The target is a MerR family transcriptional regulator from Streptomyces, possibly one domain of it: MLTSHDGLCGIGELAERAGVTVKTVRFYSDRGLLPEAARSAGGHRRYGSDALGRLRLIRSLRALGLSVPQVGRVLEEDAAHLRDRQAQCAQGADQAQPA

The starting binder is an antibody Fv, numbered sequentially along each chain: VH: EVQLQQSGTVLARPGASVKMSCKASGYTSTNRALHWVKQRPGQGLEWIGTILPKLGFISYNQKFKGKAKLTAVTSASTAYMEVSSLTNEDSAVYYCTRQQTQQIPAFSYWGQGTSVTVSS VL: DVLMTQTPLSLPVSLGDQASISCRSSQSLLSLDFDQPVEWYLQKPGQSPKLLIYKTYNRGSGVPDRFSGSGSGTDFTLKISRVEAEDLGVYYCFQNFESLTFGGGTKLEIK

Co-folded model of the target and the binder:
């Protein structure tokens, strides 16, 4: 595992922390459900600090009966909602503590 | 224990609309997606759309966008589907279906079907 | 969308025969740690579909052990080791991994 000072991690560390295979992480990344934050100089996928939570959300949505494309649409809506909430929080008020 | 009870047979004229219902009983959970499926006489099964009321999420098969409209009333544990601008091609049995649990993530619960017949 | 192509369309059998029904997806359906995507349903005449197999391999509640599912990637199979009269009807494969699509159905009927 190598977590750089920028807070990114590789696909192998993410898979290990999420308790899934590298193949699973790659599958969702290729479908755009799990955006890569960057690529390393060697072309390896790098993921931001929110990737673990996103994988857990994908798993939960699939368990509610949504197909992969439907999960993608929820995540697009959720990302837009989160951007709006982050903008509101940047204007002043403390937000709920993270888990 | 969960039962999905659908509304009764509909005889309709071309151009009309029909609104059918799917009520869950046994125990209440609107936390799982509910799916609607069409079956024309002697034909196979075709997914129409999905509603997940907890998230306000609705998804349609592209073929049925504008033809079918999905809604739900969570306090009544009831989902609805309205099929508009009816033609003979809309004559079918319409099923609602839902997954049971995370342990069996498949359509374990099916309504009995609502038969819609469109005739001139 | 992922197309599910079932063969055969009709499968005449004698009681006691083994039956095998094939379902092929237009794209690979990956077997993931928490997603195993193919289901099989039986619809008897005049009835709603009933779950037989979920996650490619697992029998639903109350489903006899003469039913088994197998496959991966693009090729999936339902087998019935000894057909009984109550097994007659139309079998559908289904997946909700890349979309929600049913196969076209296979009618299991007596010769």
């Amino acid at each position: 595992m190598l977590t750089s000072h920028d807070g990114l991690c590789g696909i192998g560390e993410l898979a290990e922390r999420a308790g899934v295979t590298v193949k699973t992480v790659r599958f969702y990344s290729d479908r755009g459900l799990l955006p890569e934050a960057a690529r390393s100089a060697g072309g390896h996928r790098r993921y931001g600090s929110d990737a673990l939570g996103r994988l857990r959300l994908i798993r939960s949505l699939r368990a509610l009966g949504l197909s992969v494309p439907q999960v993608g649409r929820v995540l697009e809506e959720d990302a837009a909602h989160l951007r709006d909430r982050q903008a509101q929080c940047a204007q002043g008020a403390d937000q709920a503590q993270p888990a | 224990e969960v039962q999905l009870q659908q509304s009764g047979t509909v005889l309709a004229r071309p151009g009309a609309s029909v609104k059918m219902s799917c009520k869950a009983s046994g125990y209440t959970s609107t936390n799982r997606a509910l799916h609607w499926v069409k079956q024309r006489p002697g034909q196979g099964l075709e997914w129409i759309g999905t509603i997940l009321p907890k998230l306000g999420f609705i998804s349609y098969n592209q073929k049925f966008k504008g033809k079918a409209k999905l809604t739900a009333v969570t306090s009544a544990s009831t989902a609805y589907m309205e099929v508009s601008s009816l033609t003979n091609e809309d004559s079918a049995v319409y099923y609602c279906t839902r997954q049971q649990t995370q342990q069996i993530p498949a359509f374990s619960y099916w309504g009995q079907g609502t038969s819609v017949t469109v005739s001139s | 969308d992922v197309l599910m192509t079932q063969t055969p369309l009709s499968l005449p059998v004698s009681l006691g025969d083994q039956a095998s029904i094939s379902c092929r997806s237009s794209q690979s359906l990956l077997s993931l740690d928490f997603d195993q995507p193919v289901e099989w349903y039986l619809q008897k005449p005049g009835q709603s579909p009933k779950l037989l197999i979920y996650k490619t391999y697992n029998r639903g509640s109350g489903v006899p052990d003469r039913f088994s599912g197998s496959g991966s990637g693009t090729d999936f199979t339902l087998k019935i080791s000894r057909v009984e009269a109550e097994d007659l009807g139309v079998y559908y494969c289904f997946q909700n991994f890349e979309s929600l699509t049913f196969g076209g159905g296979t009618k299991l009927e007596i010769k």

The site is mostly helical, spanning target Val20 to Arg31 and Arg59 to Glu77, with a loop at Gly65 to Ser67. All structures and effects on binding here come from computation, not experiment. The starting antibody cannot be placed reliably on the target.

## Variant 1

Isoleucine goes in place of heavy-chain Thr50, with methionine, isoleucine and arginine in place of light-chain Leu30, Leu32 and Asp33. The result is inferior by the score. Neither design docks convincingly, so contacts offer no explanation.

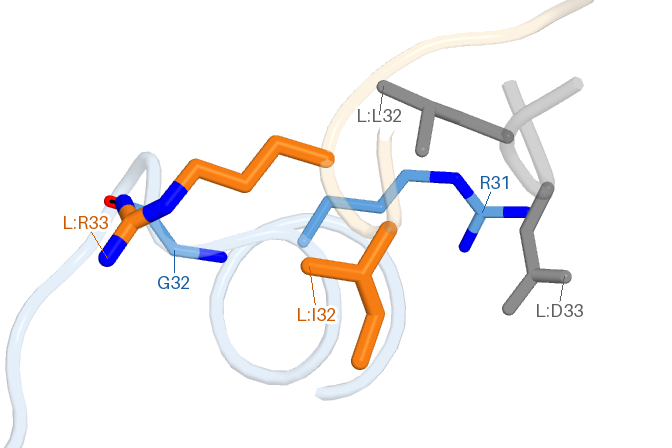
Light-chain Ile32 and Arg33 near target Arg31 and Gly32, with old side chains gray, new ones orange and target residues blue. Dashes in these pictures mark polar contacts in a single prediction; a bond that most other predictions lack is treated as absent in the text.

## Variant 2

With isoleucine in place of heavy-chain Leu55 and arginine in place of heavy-chain Gln102, the modelled interaction gets stronger. A credible pose emerges: Ile55 in CDR-H2 rests against target Val74, and Arg102 in CDR-H3 against target Ala63. The first is a natural hydrophobic pairing, though either replacement could be responsible. This becomes the incumbent.

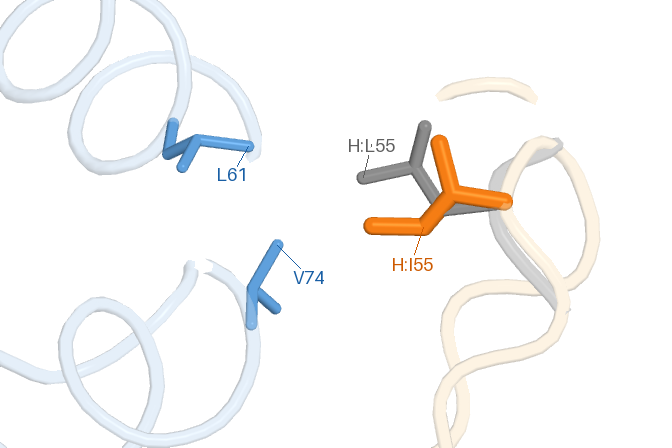
Isoleucine in place of heavy-chain Leu55, with target Leu61 and Val74.

## Variant 3

Isoleucine in place of heavy-chain Thr50 and serine in place of light-chain Asn96 are predicted to weaken binding sharply. In the incumbent, Thr50 hydrogen-bonds to target Gln70, while Asn96 in CDR-L3 bonds to target Arg62 and the Val68 backbone. Isoleucine has no hydroxyl and serine has less reach, which may explain why no dependable pose remains.

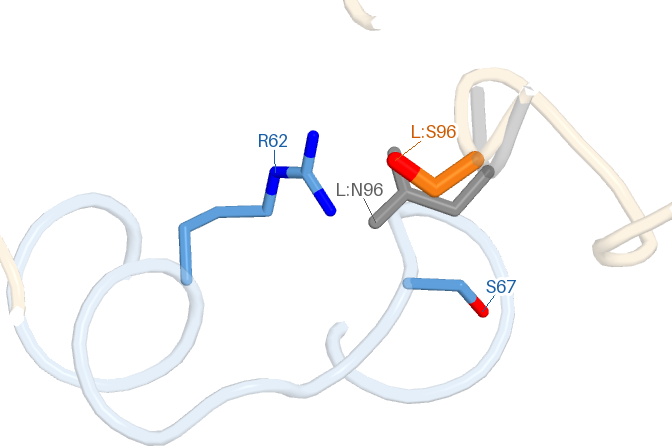
Serine in place of light-chain Asn96, overlaid on the earlier pose with target Arg62 and Ser67.

## Variant 4

Given tyrosine in place of heavy-chain Arg32 and aspartate in place of light-chain Asn96, the modelled interface deteriorates. Asp96 forms a salt bridge with target Arg62 but loses the backbone bond to Val68, and Tyr32 lacks the arginine's bond to the target Ala63 backbone. The antibody shifts, and heavy-chain Phe57 leaves target Arg73. The new charge pair apparently cannot offset these losses.

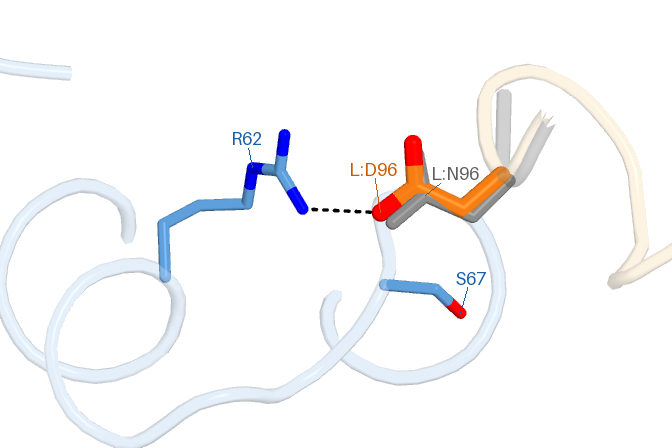
Aspartate in place of light-chain Asn96, with target Arg62 and Ser67.

## Variant 5

Tryptophan in place of heavy-chain Ala33, with histidine in place of light-chain Asn96, is expected to reduce affinity greatly. Ala33 in CDR-H1 lies against target Gly65 and bonds backbone to backbone with Leu64. So close an approach probably leaves no room for an indole, although histidine may also disturb the bonds of Asn96. The pose becomes unreliable.

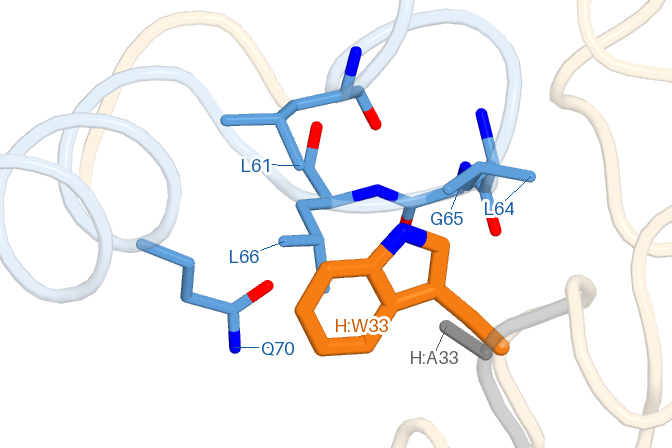
Tryptophan in place of heavy-chain Ala33, overlaid on the earlier pose with target Leu64, Gly65 and Leu66.

## Variant 6

Glutamine and tyrosine in place of light-chain Asp33 and Phe34 prove far inferior by the score. In the incumbent's CDR-L1, Asp33 hydrogen-bonds to target Thr21 and Thr24, while Phe34 sits among target Val20, Thr24, Tyr28 and Arg59. A longer side chain or an added hydroxyl may crowd this patch, but without a trustworthy pose that is conjecture.

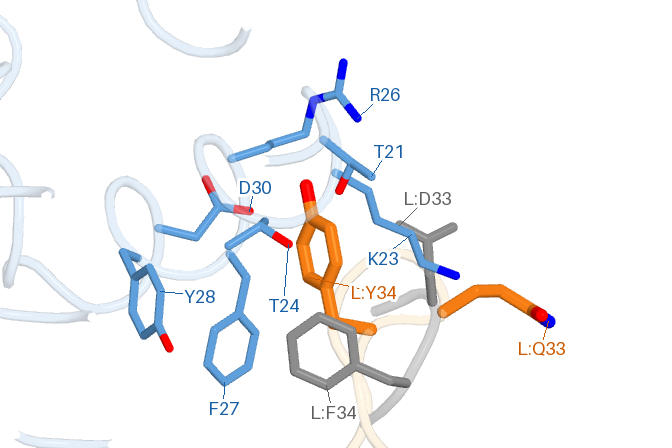
Light-chain Gln33 and Tyr34, with target Thr21, Thr24, Phe27 and Tyr28.

## Variant 7

Valine in place of light-chain Leu30 and aspartate in place of light-chain Ser99 are predicted to strengthen binding. Val30 keeps the leucine's contact with target Lys23 and adds Phe27, while Asp99, like the serine, only grazes target Ser67 and Pro69. Extra nonpolar packing is a plausible cause, though untested alone. Both replacements are kept.

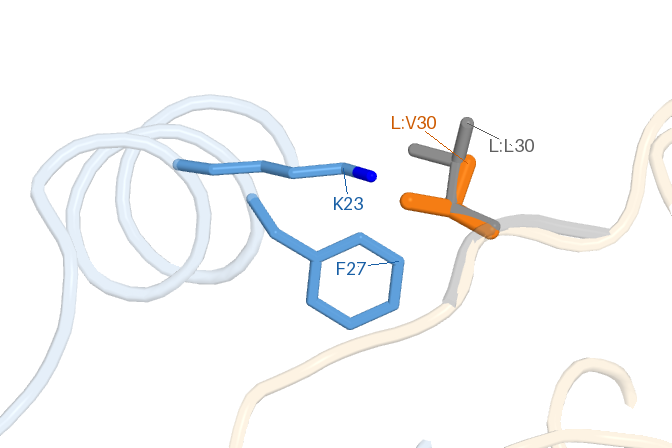
Valine in place of light-chain Leu30, with target Lys23 and Phe27.

## Variant 8

Serine and asparagine go in place of heavy-chain Pro53 and Gly56, and tyrosine and glycine in place of light-chain Phe97 and Asp99. The score is essentially unchanged. Tyr97 meets target Phe27 as the phenylalanine does, and the other positions are peripheral at most. The incumbent stays.

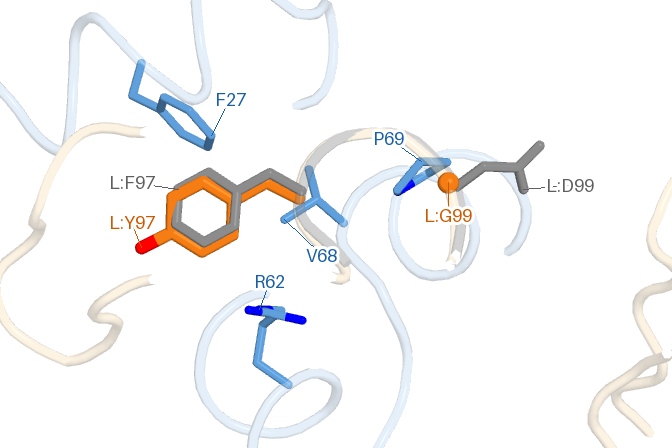
Light-chain Tyr97 and Gly99, with target Phe27, Arg62, Val68 and Pro69.

## Variant 9

With glutamine in place of heavy-chain Thr50 and tyrosine in place of light-chain Phe97, the modelled interaction gets weaker. Tyr97 retains target Phe27 and adds a backbone bond to Val68. Gln50 still bonds to target Gln70 but no longer packs against it, and heavy-chain Ala33 and His35 lose their hold on target Leu64 and Gly65. Since Tyr97 seemed tolerated in variant 8, the longer glutamine is the likelier cause.

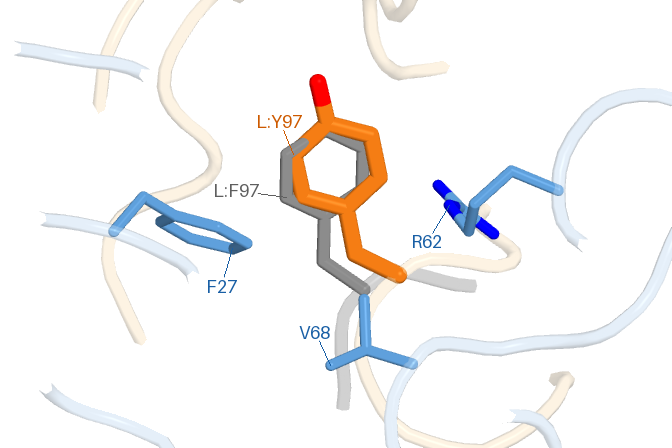
Tyrosine in place of light-chain Phe97, with target Phe27, Arg62 and Val68.

## Variant 10

Tyrosine in place of heavy-chain Phe57 and threonine in place of light-chain Asp33 make the modelled interface deteriorate severely. Phe57 nestles among target Leu66, Gln70, Arg73 and Val74, where a hydroxyl may be hard to bury. Threonine could also disrupt the aspartate's hydrogen bonds. No convincing pose survives to distinguish these explanations.

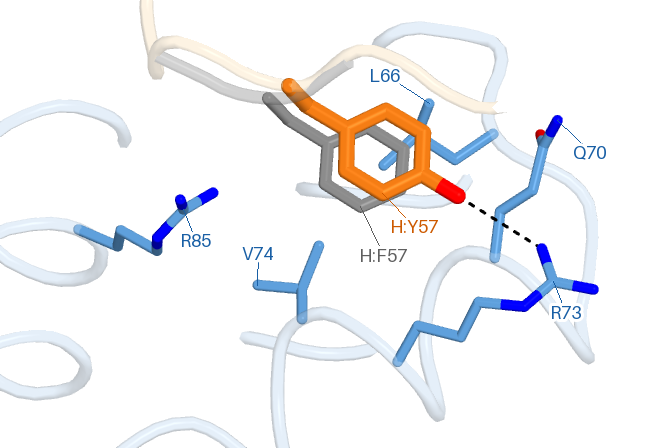
Tyrosine in place of heavy-chain Phe57, with target Leu66, Gln70, Arg73 and Val74.

## Variant 11

Tyrosine in place of heavy-chain Arg32 and valine in place of light-chain Asp33 leave predicted binding about level. Position 32 is marginal here with either residue. Val33 touches target Val20 and Thr21 but forfeits the aspartate's hydrogen bonds. The antibody shifts, trading bonds to target Leu64 and Gly65 for packing against Leu64 and Glu77, so those aspartate bonds seem dispensable in this arrangement. Neither replacement is kept.

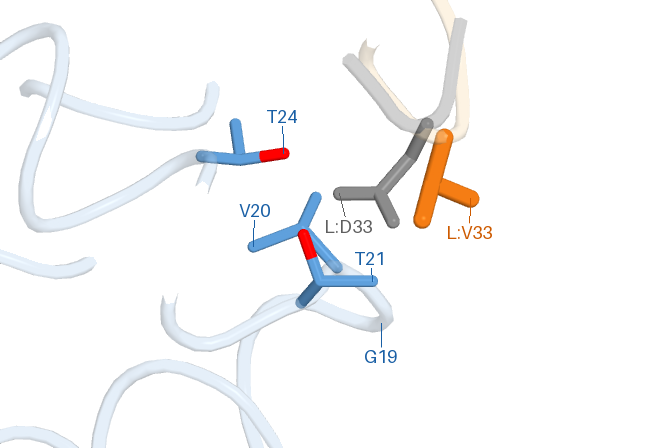
Valine in place of light-chain Asp33, with target Val20, Thr21 and Thr24.

## Variant 12

Phenylalanine in place of heavy-chain Arg32, with leucine in place of light-chain Phe97, is expected to enhance affinity. Phe32 settles against target Leu64, which the arginine only skims, and Leu97 preserves the contact with target Phe27. Better hydrophobic contact may outweigh the loss of light-chain Asn96's backbone bond to target Val68. The pair is carried forward.

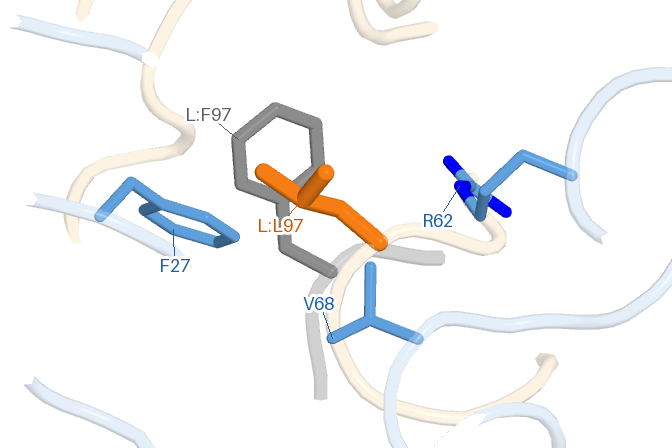
Leucine in place of light-chain Phe97, with target Phe27, Arg62 and Val68.

## Variant 13

Lysine and leucine go in place of heavy-chain Gln103 and Pro105, and valine and glycine in place of light-chain Leu32 and Pro37. The modelled interface improves. Leu105 reaches target Ala63, which the proline does not, while Val32 keeps target Phe27 and exchanges Tyr28 for Lys23 and Thr24. Light-chain Asp33 now bonds to target Tyr28 and pairs with Arg59. Lys103 and Gly37 make no lasting contact, though removing prolines may let the loops resettle. All four enter the incumbent and share the credit.

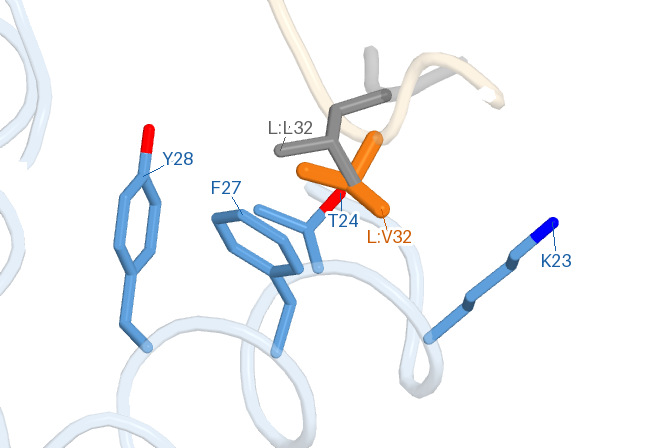
Valine in place of light-chain Leu32, with target Lys23, Thr24, Phe27 and Tyr28.

## Variant 14

Lysine in place of heavy-chain Ile55 and tryptophan in place of light-chain Asp33 are predicted to weaken binding. Lys55 abandons target Val74 for a salt bridge with Asp78. Trp33 keeps the aspartate's packing but loses its bond to target Tyr28 and salt bridge with Arg59. The gains, including new bonds to target Arg73, seem insufficient compensation.

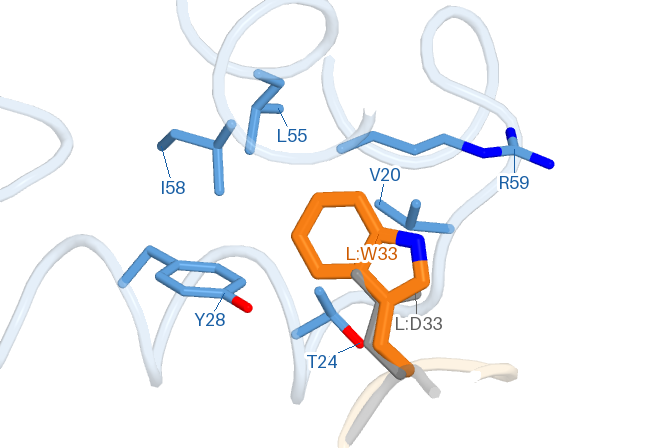
Tryptophan in place of light-chain Asp33, with target Thr24, Tyr28 and Arg59.

## Variant 15

With serine in place of both heavy-chain Thr101 and light-chain Asn96, the score hardly moves, and the incumbent stands. Before and after, these positions merely brush target Ala63 and Ser67, respectively. Asn96 has already lost its earlier hydrogen bonds, which may be why serine is tolerated here.

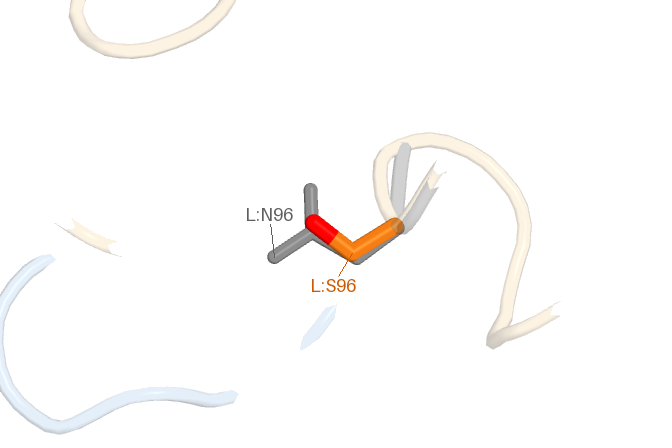
Serine in place of light-chain Asn96, with no target residue near enough to draw.

## What the target favors

The best design is variant 13, far superior to the start by the score, with a moderately confident predicted interface: VH: EVQLQQSGTVLARPGASVKMSCKASGYTSTNFALHWVKQRPGQGLEWIGTILPKIGFISYNQKFKGKAKLTAVTSASTAYMEVSSLTNEDSAVYYCTRQQTRKILAFSYWGQGTSVTVSS VL: DVLMTQTPLSLPVSLGDQASISCRSSQSLVSVDFDQGVEWYLQKPGQSPKLLIYKTYNRGSGVPDRFSGSGSGTDFTLKISRVEAEDLGVYYCFQNLEDLTFGGGTKLEIK

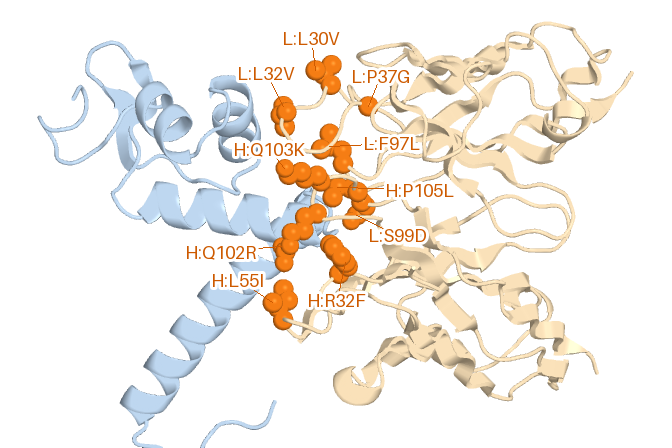
The final complex, with the target pale blue, the binder pale orange and side chains changed from the start as orange spheres.

The predictions favor nonpolar heavy-chain side chains along target Ala63 to Val74: Phe32 and Leu52 on Leu64, Leu105 on Ala63, Ile55 on Val74, and Phe57 between Leu66 and Arg73. Small heavy-chain Ala33 and polar Gln99 bond to the target backbone at Ala63 to Gly65, while compact Thr50 bonds to target Gln70.

On the light chain, they favor aliphatic Val32 and Leu97 against target Phe27, and aromatic Phe34 against target Arg59, Arg62 and Ala63. Acidic Asp33 and Glu98 suit target Arg59 and Arg31, respectively.

Every replacement is tested in company, so the cautions are inferences. The models argue against bulk at heavy-chain 33, losing heavy-chain Thr50, adding hydroxyls to heavy-chain Phe57 or light-chain Phe34, and giving up established packing or hydrogen bonds for a new salt bridge.